The target is a filamentous hemagglutinin N-terminal domain-containing protein from Burkholderia, possibly a single domain of it: IQTPNGLPQVNINKPGGSGVSVNTYNQFDVQKAGAILNNSATMVQTQLGGWINGNPNFGPNDVARIIVNQVNGPNPSQIRGALEIAGARAELVLANPSGIYLDGAGFINTSRAALTTGVPFYGADGSLAGYNVNRGLVTVAGAGLNASNLDQVDIISRAVQANAAIYA

The starting design is a 76-residue minibinder: SELMVKLMNYASALKKKGAGISQEDLDYFASRLTAKGPKTPEEVYEYLAGLLREKGFSEVAKKIKPVYKKFVKENQ

This is the structural model for those sequences.
């Protein structure tokens, strides 16, 4: 769906008991204007999209600690703008075994980011237990990757090609 | 609702133009608008206008009326 100003918005799935919201995609791209992951049970103001309604998947006490974006399709993710977490600050995972291309990527309201070509696996309680990394390339090009406002950024891949600046 | 976000975004725009509305005021309005469950467009408008008047923003309350009327006309 889109914000009132036409920015892509994802109403993330309700988190499990461990605070992990798992969201699956065939394709996950972010254009220069950015995109929003809605982690708010209530109406909230976002930097990129203005005021938005609360996430309809959430009950009043739901909040994700970790938002996992698991891409299962054949194409790399093209991240050309900022990802904003609306509502409570959270950790962000983008997992795409087909690759991740970062060109002007950034983050808003994100505590930690993991950019991985691994496939996430989970414990019995739904906690994020790790990644099975077999293939895929993480590329940083063009305008680079701005993670300077994060507590931590992880790039988890067997292959990384850095042709531009990474600000951490 | 769609009207709630339209009115809140309009109020935010007026804050940027110097209407004297604080961020704390906006957060209060958003919290109150969502607390009582679903509302019709008329109920949303009347409730927000009332909150604005209570906080001393009567001129802003007047300015949201055309936004509400445009919304109703466009969704007929």
């Amino acid at each position: 769906i889109q914000t009132p100003n036409g920015l892509p918005q994802v109403n993330i799935n309700k988190p499990g008991g461990s605070g992990v919201s798992v969201n699956t995609y065939n394709q996950f791209d972010v254009q220069k204007a950015g995109a929003i992951l809605n982690n708010s049970a209530t109406m909230v103001q976002t930097q990129l999209g203005g005021w938005i309604n609360g996430n309809p998947n959430f009950g009043p006490n739901d909040v994700a600690r970790i938002i996992v974006n698991q891409v299962n399709g054949p194409n790399p993710s093209q991240i050309r703008g900022a990802l904003e977490i609306a509502g409570a600050r959270a950790e962000l995972v983008l997992a795409n075994p087909s690759g991740i291309y970062l060109d002007g990527a950034g983050f808003i309201n994100t505590s930690r980011a993991a950019l991985t070509t691994g496939v996430p696996f989970y414990g019995a309680d739904g906690s994020l237990a790790g990644y099975n990394v077999n293939r895929g390339l993480v590329t940083v090009a063009g305008a680079g990757l701005n993670a300077s406002n994060l507590d931590q950024v992880d790039i988890i891949s067997r292959a990384v090609q850095a042709n531009a600046a990474i600000y951490a | 609702s769609e009207l709630m976000v339209k009115l809140m975004n309009y109020a935010s725009a007026l804050k940027k133009k110097g209407a004297g509305i604080s961020q704390e005021d906006l957060d209060y309005f958003a919290s109150r608008l969502t607390a009582k469950g679903p509302k019709t467009p008329e109920e949303v408008y009347e409730y927000l206008a009332g909150l604005l008047r209570e906080k001393g923003f009567s001129e802003v309350a007047k300015k949201i009326k055309p936004v509400y009327k445009k919304f109703v006309k466009e969704n007929q």

The site consists of target loops. From the binder's first helix, Met4, Val5 and Met8 gather around target Met43, with Val5 also reaching target Pro4, Ile52 and Asn53. Target Trp51 meets binder Met8, Leu26 and Ala30, and hydrogen-bonds with binder Ser12 and, through its backbone, binder Asn9. Binder Gln23 hydrogen-bonds to target Gln45, and the backbone of binder Ser1 to target Asn53.

All structures and outcomes here are model predictions, not experimental results. Each variant mutates the incumbent, the best binder so far, and is compared with it.

With Glu2→Asn/Val5→Ile/Leu26→Ile installed, the binder is predicted to be far superior, and it becomes the incumbent. The larger Ile5 keeps valine's partners and adds target Trp51. Ile26 rests on that tryptophan as leucine did, position 2 still only grazes target Asn53, and binder Ala30 loses touch with target Met43. This comparison alone cannot divide the credit among the mutations.

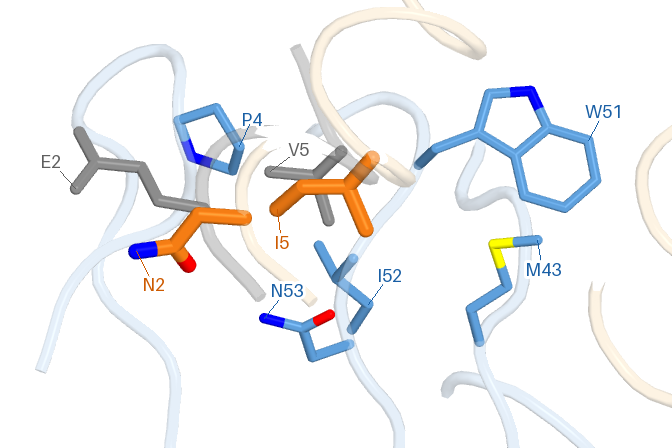
Val5→Ile and Glu2→Asn near target Pro4, Met43, Trp51, Ile52 and Asn53, with old side chains gray, new ones orange and target residues blue. Only one of the repeated predictions is pictured each time, with dashes for its possible hydrogen bonds; the discussion ignores those that don't recur across predictions.

Leu33→Ile versus the incumbent: the predicted advantage goes to the incumbent. In the second helix, Leu33 leans on target Met43, whereas isoleucine finds no lasting partner. Moving the branch toward the backbone probably withdraws bulk from where the methionine lies.

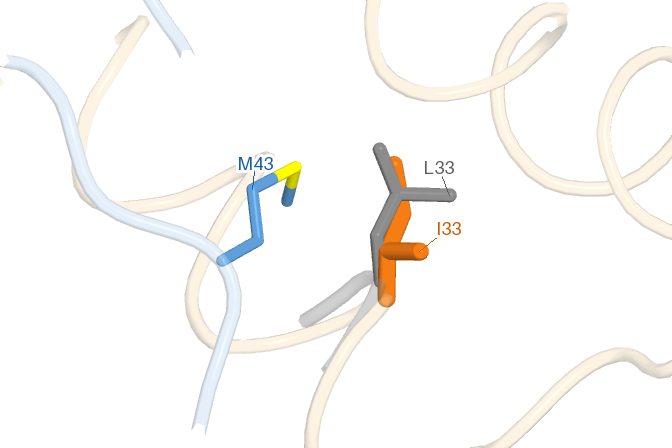
Leu33→Ile beside target Met43.

With Asn9→Gly, the binder appears in the model to bind far less tightly. Asn9 both lies against target Trp51 and hydrogen-bonds to its backbone. Glycine has no side chain for either job and may loosen the first helix, although the variant cannot be placed reliably enough to check.

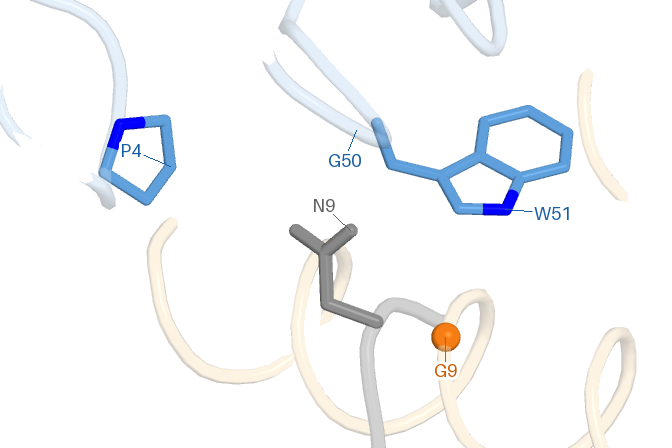
Asn9→Gly with target Pro4, Gly50 and Trp51.

Set against the incumbent, Met8→Ile is computed to be far worse. Met8 spans target Met43 and Trp51, and without it the binder's placement becomes uncertain. A flexible, unbranched chain plausibly fits between these partners in a way that the shorter, stiffer isoleucine cannot.

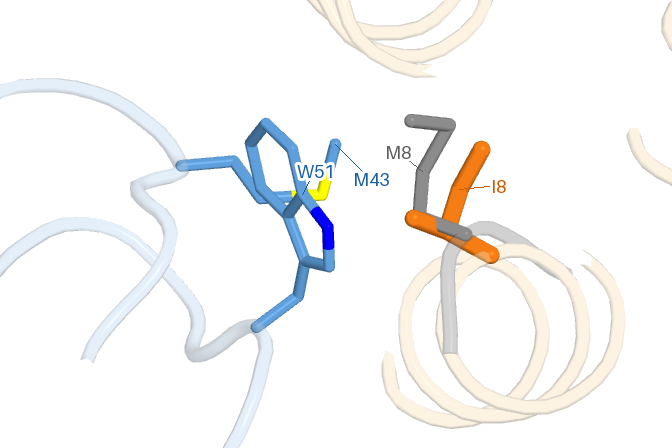
Met8→Ile with target Met43 and Trp51.

Ser12→Ile likely makes a far poorer binder, according to the prediction. The hydrogen bond to target Trp51 gives way to packing against that residue and target Gln45. Elsewhere, binder Ser1 loses its bond to target Asn53, and binder Thr34 leaves target Thr42. Nonpolar bulk seems a poor exchange for the hydroxyl.

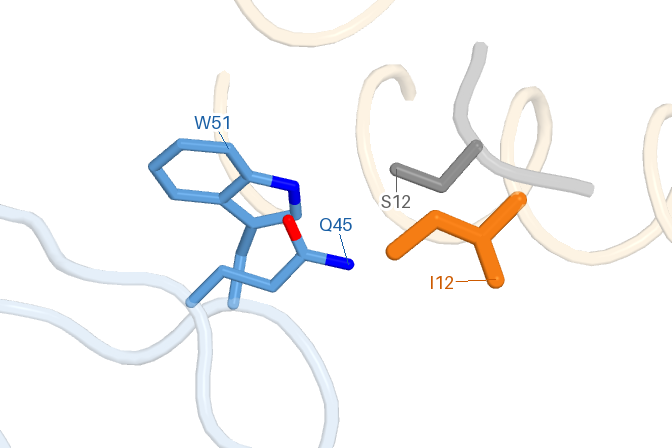
Ser12→Ile with target Gln45 and Trp51.

When Ala30→Phe is introduced, the modelled complex is weaker. From the second helix, the ring reaches target Met43 as well as Trp51, but binder Ser1, Ile5 and Thr34 lose their respective contacts with target Asn53, Pro4 and Thr42. The large side chain may push the binder out of its close fit.

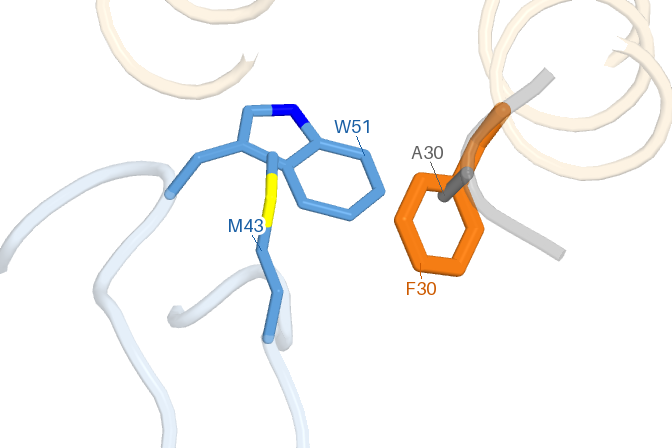
Ala30→Phe with target Met43 and Trp51.

With Ile5→Leu in place, the binder is expected to prove far inferior. Leucine retains target Met43, Trp51, Ile52 and Asn53 and gives up only Pro4, a small difference that need not explain so large a drop. Shape may matter more, since leucine lacks the β-carbon branch that isoleucine and valine share.

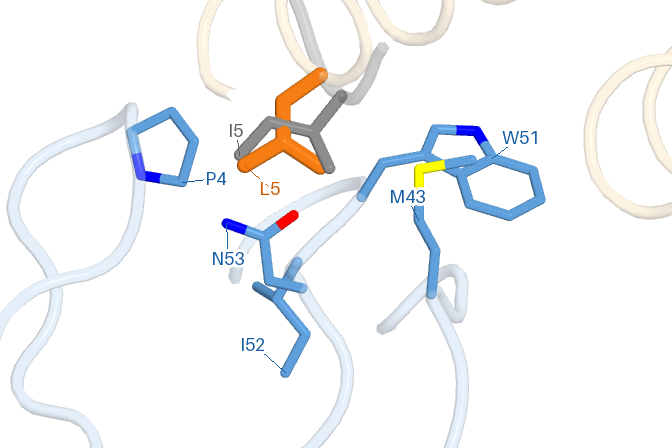
Ile5→Leu among target Pro4, Met43, Trp51, Ile52 and Asn53.

Between Ser1→Asn/Asn9→Leu/Gln23→Tyr and the incumbent, predicted binding heavily favors the incumbent. The replaced residues hydrogen-bond to target Asn53, Trp51 and Gln45, respectively, and the variant has no dependable binding geometry. Loss of the Asn9 amide is a reasonable suspect given the glycine result, but the effects cannot be separated.

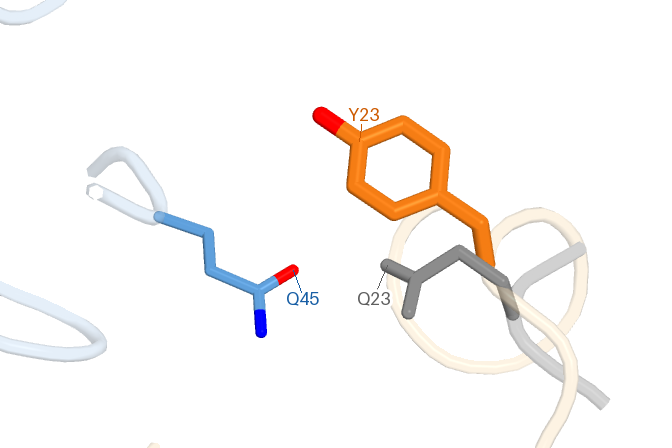
Gln23→Tyr near target Gln45, with the variant laid onto the earlier design's pose.

With the reversion Ile26→Leu, the binder is predicted to hold the target far less tightly. This isolates Ile26 as a valuable part of the first variant. Both isomers sit against target Trp51, so the contacts do not explain the gap; isoleucine may simply match the indole surface more closely.

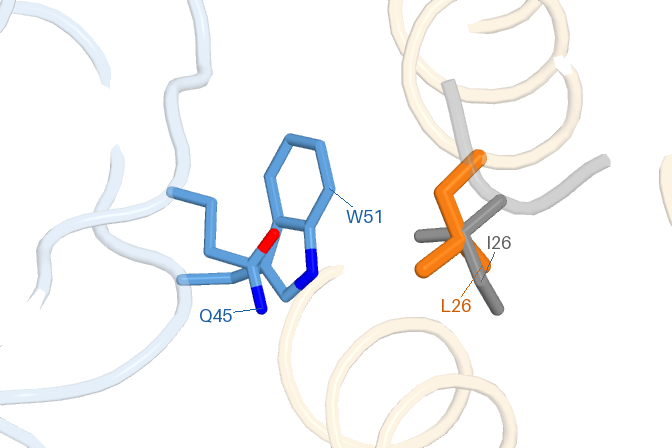
Ile26→Leu with target Gln45 and Trp51.

For Leu33→Met, the computed verdict against the incumbent is worse. Met33 stays on target Met43 and adds a backbone-to-backbone hydrogen bond with it, while binder Ala30 gains target Met43 and binder Ala35 gains target Pro56. However, binder Asn9 loses both its bond and its packing with target Trp51, and binder Gln23 its bond to target Gln45. The binder seems to shift toward new contacts at the expense of more useful ones.

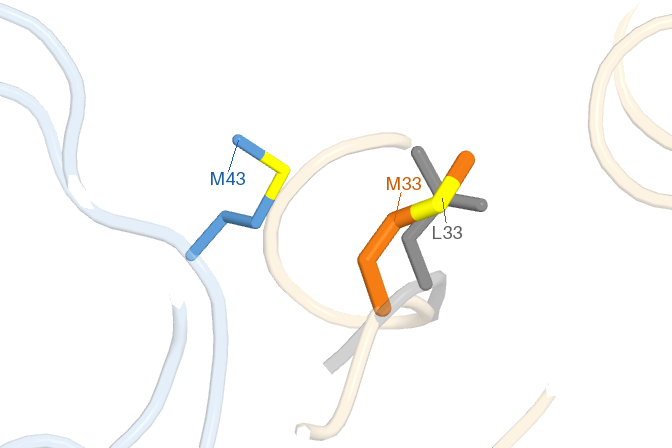
Leu33→Met beside target Met43, with the old binder laid onto the new pose.

Ser1→His/Ile5→Gln/Asp27→His is expected to give a far poorer binder than the incumbent. No trustworthy arrangement of the complex emerges. In the incumbent, Ser1 bonds to target Asn53, Asp27 only skims target Gln45 and Trp51, and Ile5 occupies a largely hydrophobic patch. A polar glutamine there could be costly, though either histidine may contribute.

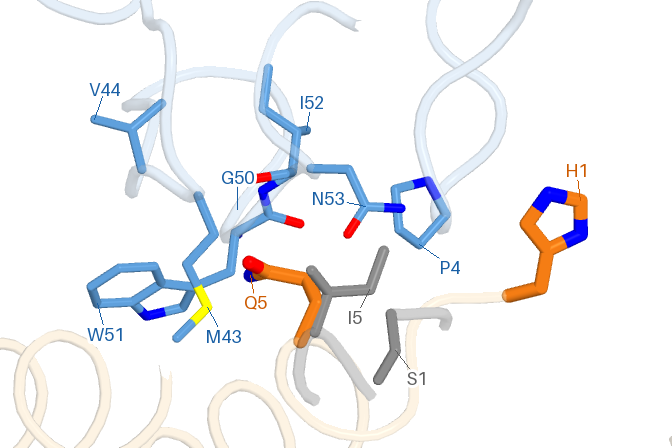
Ile5→Gln and Ser1→His near target Pro4, Met43, Trp51, Ile52 and Asn53, with the variant laid onto the earlier design's pose.

When Ile5→Val is introduced, the predicted complex is tighter, and this variant becomes the incumbent, keeping Asn2 and Ile26. Valine holds target Met43, Trp51, Ile52 and Asn53 without Pro4, just as leucine does, so losing Pro4 cannot alone account for leucine's result. The position appears to prefer a compact, β-branched side chain, and the first variant probably succeeds despite its Ile5.

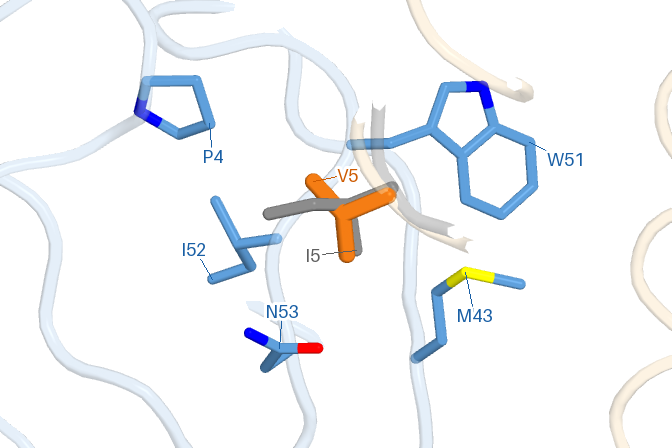
Ile5→Val among target Pro4, Met43, Trp51, Ile52 and Asn53.

With Ser12→Gly installed, the model expects a far inferior binder. The hydrogen bond to target Trp51 disappears, and no stable contact replaces it. Since both removing and enlarging this side chain do badly, the missing hydroxyl is the likeliest common cause.

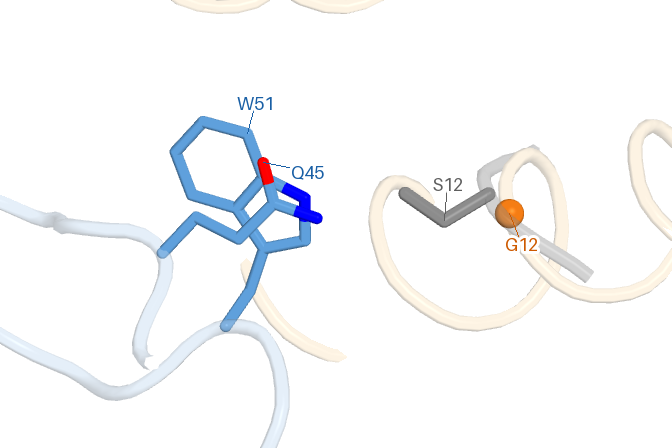
Ser12→Gly with target Gln45 and Trp51.

Asn9→Ala versus the incumbent: a large predicted advantage to the incumbent. Alanine cannot offer a side-chain hydrogen bond to the backbone of target Trp51, and the binding mode is left unresolved. Because alanine suits helices well, helix weakening now looks insufficient to explain the glycine result at this position.

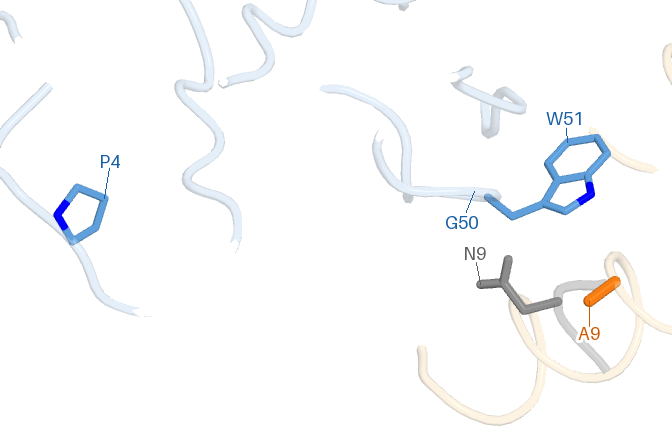
Asn9→Ala with target Pro4, Gly50 and Trp51.

With Asn9→Trp, the binder appears to bind far less tightly in the prediction. A bulky ring replaces the small amide beside target Trp51, and the model finds no convincing placement. Extra surface apparently cannot substitute for a close polar fit to the loop backbone.

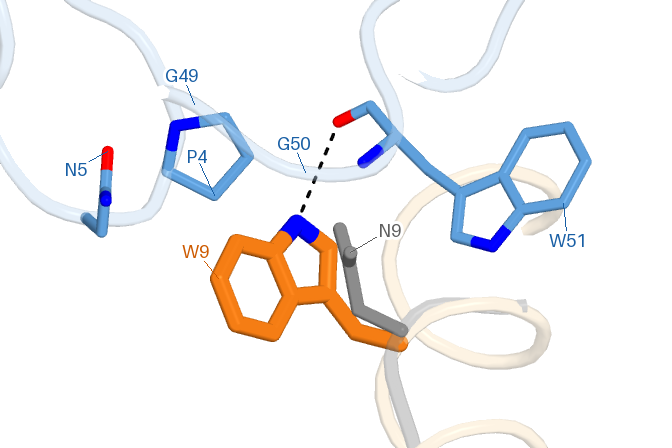
Asn9→Trp with target Pro4, Asn5, Gly49, Gly50 and Trp51.

Compared with the incumbent, Asn9→Met is computed to be far worse. Methionine is flexible but lacks the amide that bonds to target Trp51, and the binder's position is again uncertain. Poor results across such different sizes suggest that asparagine's hydrogen bonding is what counts.

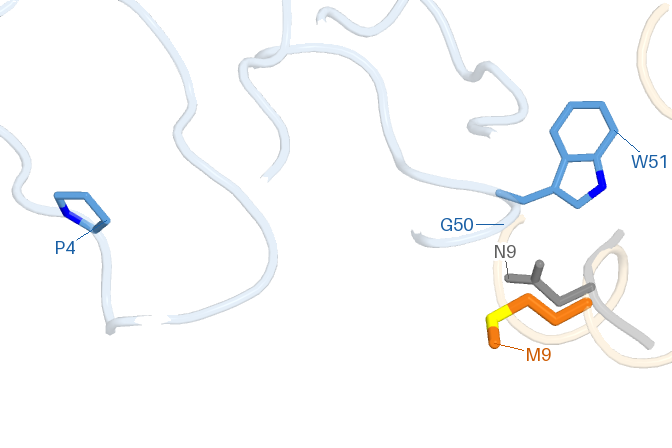
Asn9→Met with target Pro4, Gly50 and Trp51.

Thr34→Ile likely makes a better binder, by the model's estimate, and it becomes the incumbent. In the second helix, Thr34 touches target Thr42; isoleucine keeps that contact and extends to target Met43. Replacing the hydroxyl with an ethyl group preserves the β-branch and plausibly gives the methionine more nonpolar cover.

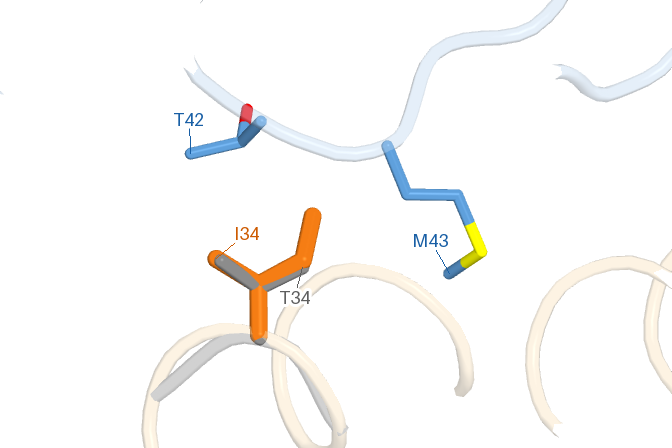
Thr34→Ile with target Thr42 and Met43.

When Ser12→Thr is introduced, the modelled complex is about as tight, and the incumbent keeps its serine. Threonine preserves the hydrogen bond to target Trp51. Alongside the isoleucine and glycine results, this suggests that the hydroxyl matters and an extra methyl is tolerated.

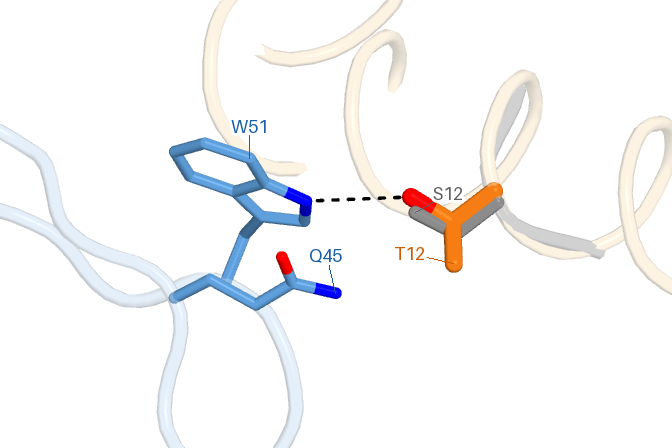
Ser12→Thr with target Gln45 and Trp51.

The best design overall carries Glu2→Asn/Leu26→Ile/Thr34→Ile and is predicted to bind far better than the start, with a confidently modelled interface: SNLMVKLMNYASALKKKGAGISQEDIDYFASRLIAKGPKTPEEVYEYLAGLLREKGFSEVAKKIKPVYKKFVKENQ

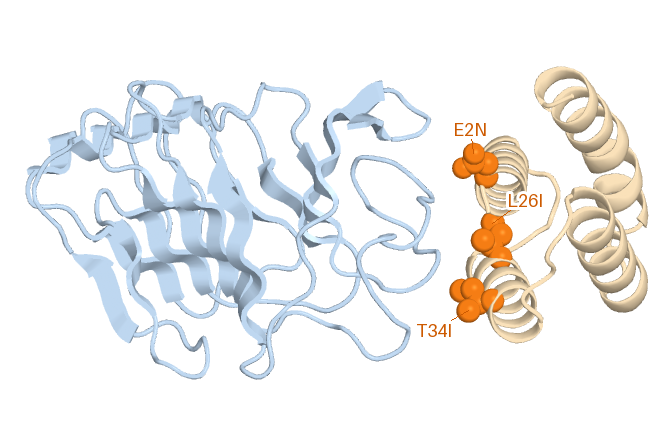
The whole final complex, with the target pale blue, the binder pale orange and the side chains that differ from the start as orange spheres.

The predictions favor a binder that fits nonpolar side chains closely around target Met43 and Trp51 while hydrogen-bonding to the loops. On the first helix, that means a compact valine at 5, a flexible methionine at 8, asparagine at 9 for the tryptophan's backbone, and serine or threonine at 12. On the second, it means isoleucine at 26 and 34, a small alanine at 30, and leucine over isoleucine or methionine at 33. In the final model, binder Met4 also touches target Met43, and binder Asn2 and Gln23 hydrogen-bond to target Asn53 and Gln45, respectively, but no variant tests these individually.

The predictions disfavor removing the polar groups at 9 and 12, placing a large ring at 30, and gaining contacts at the cost of existing hydrogen bonds. They also warn against treating leucine, isoleucine and methionine as interchangeable, because the preferred shape differs from one position to the next.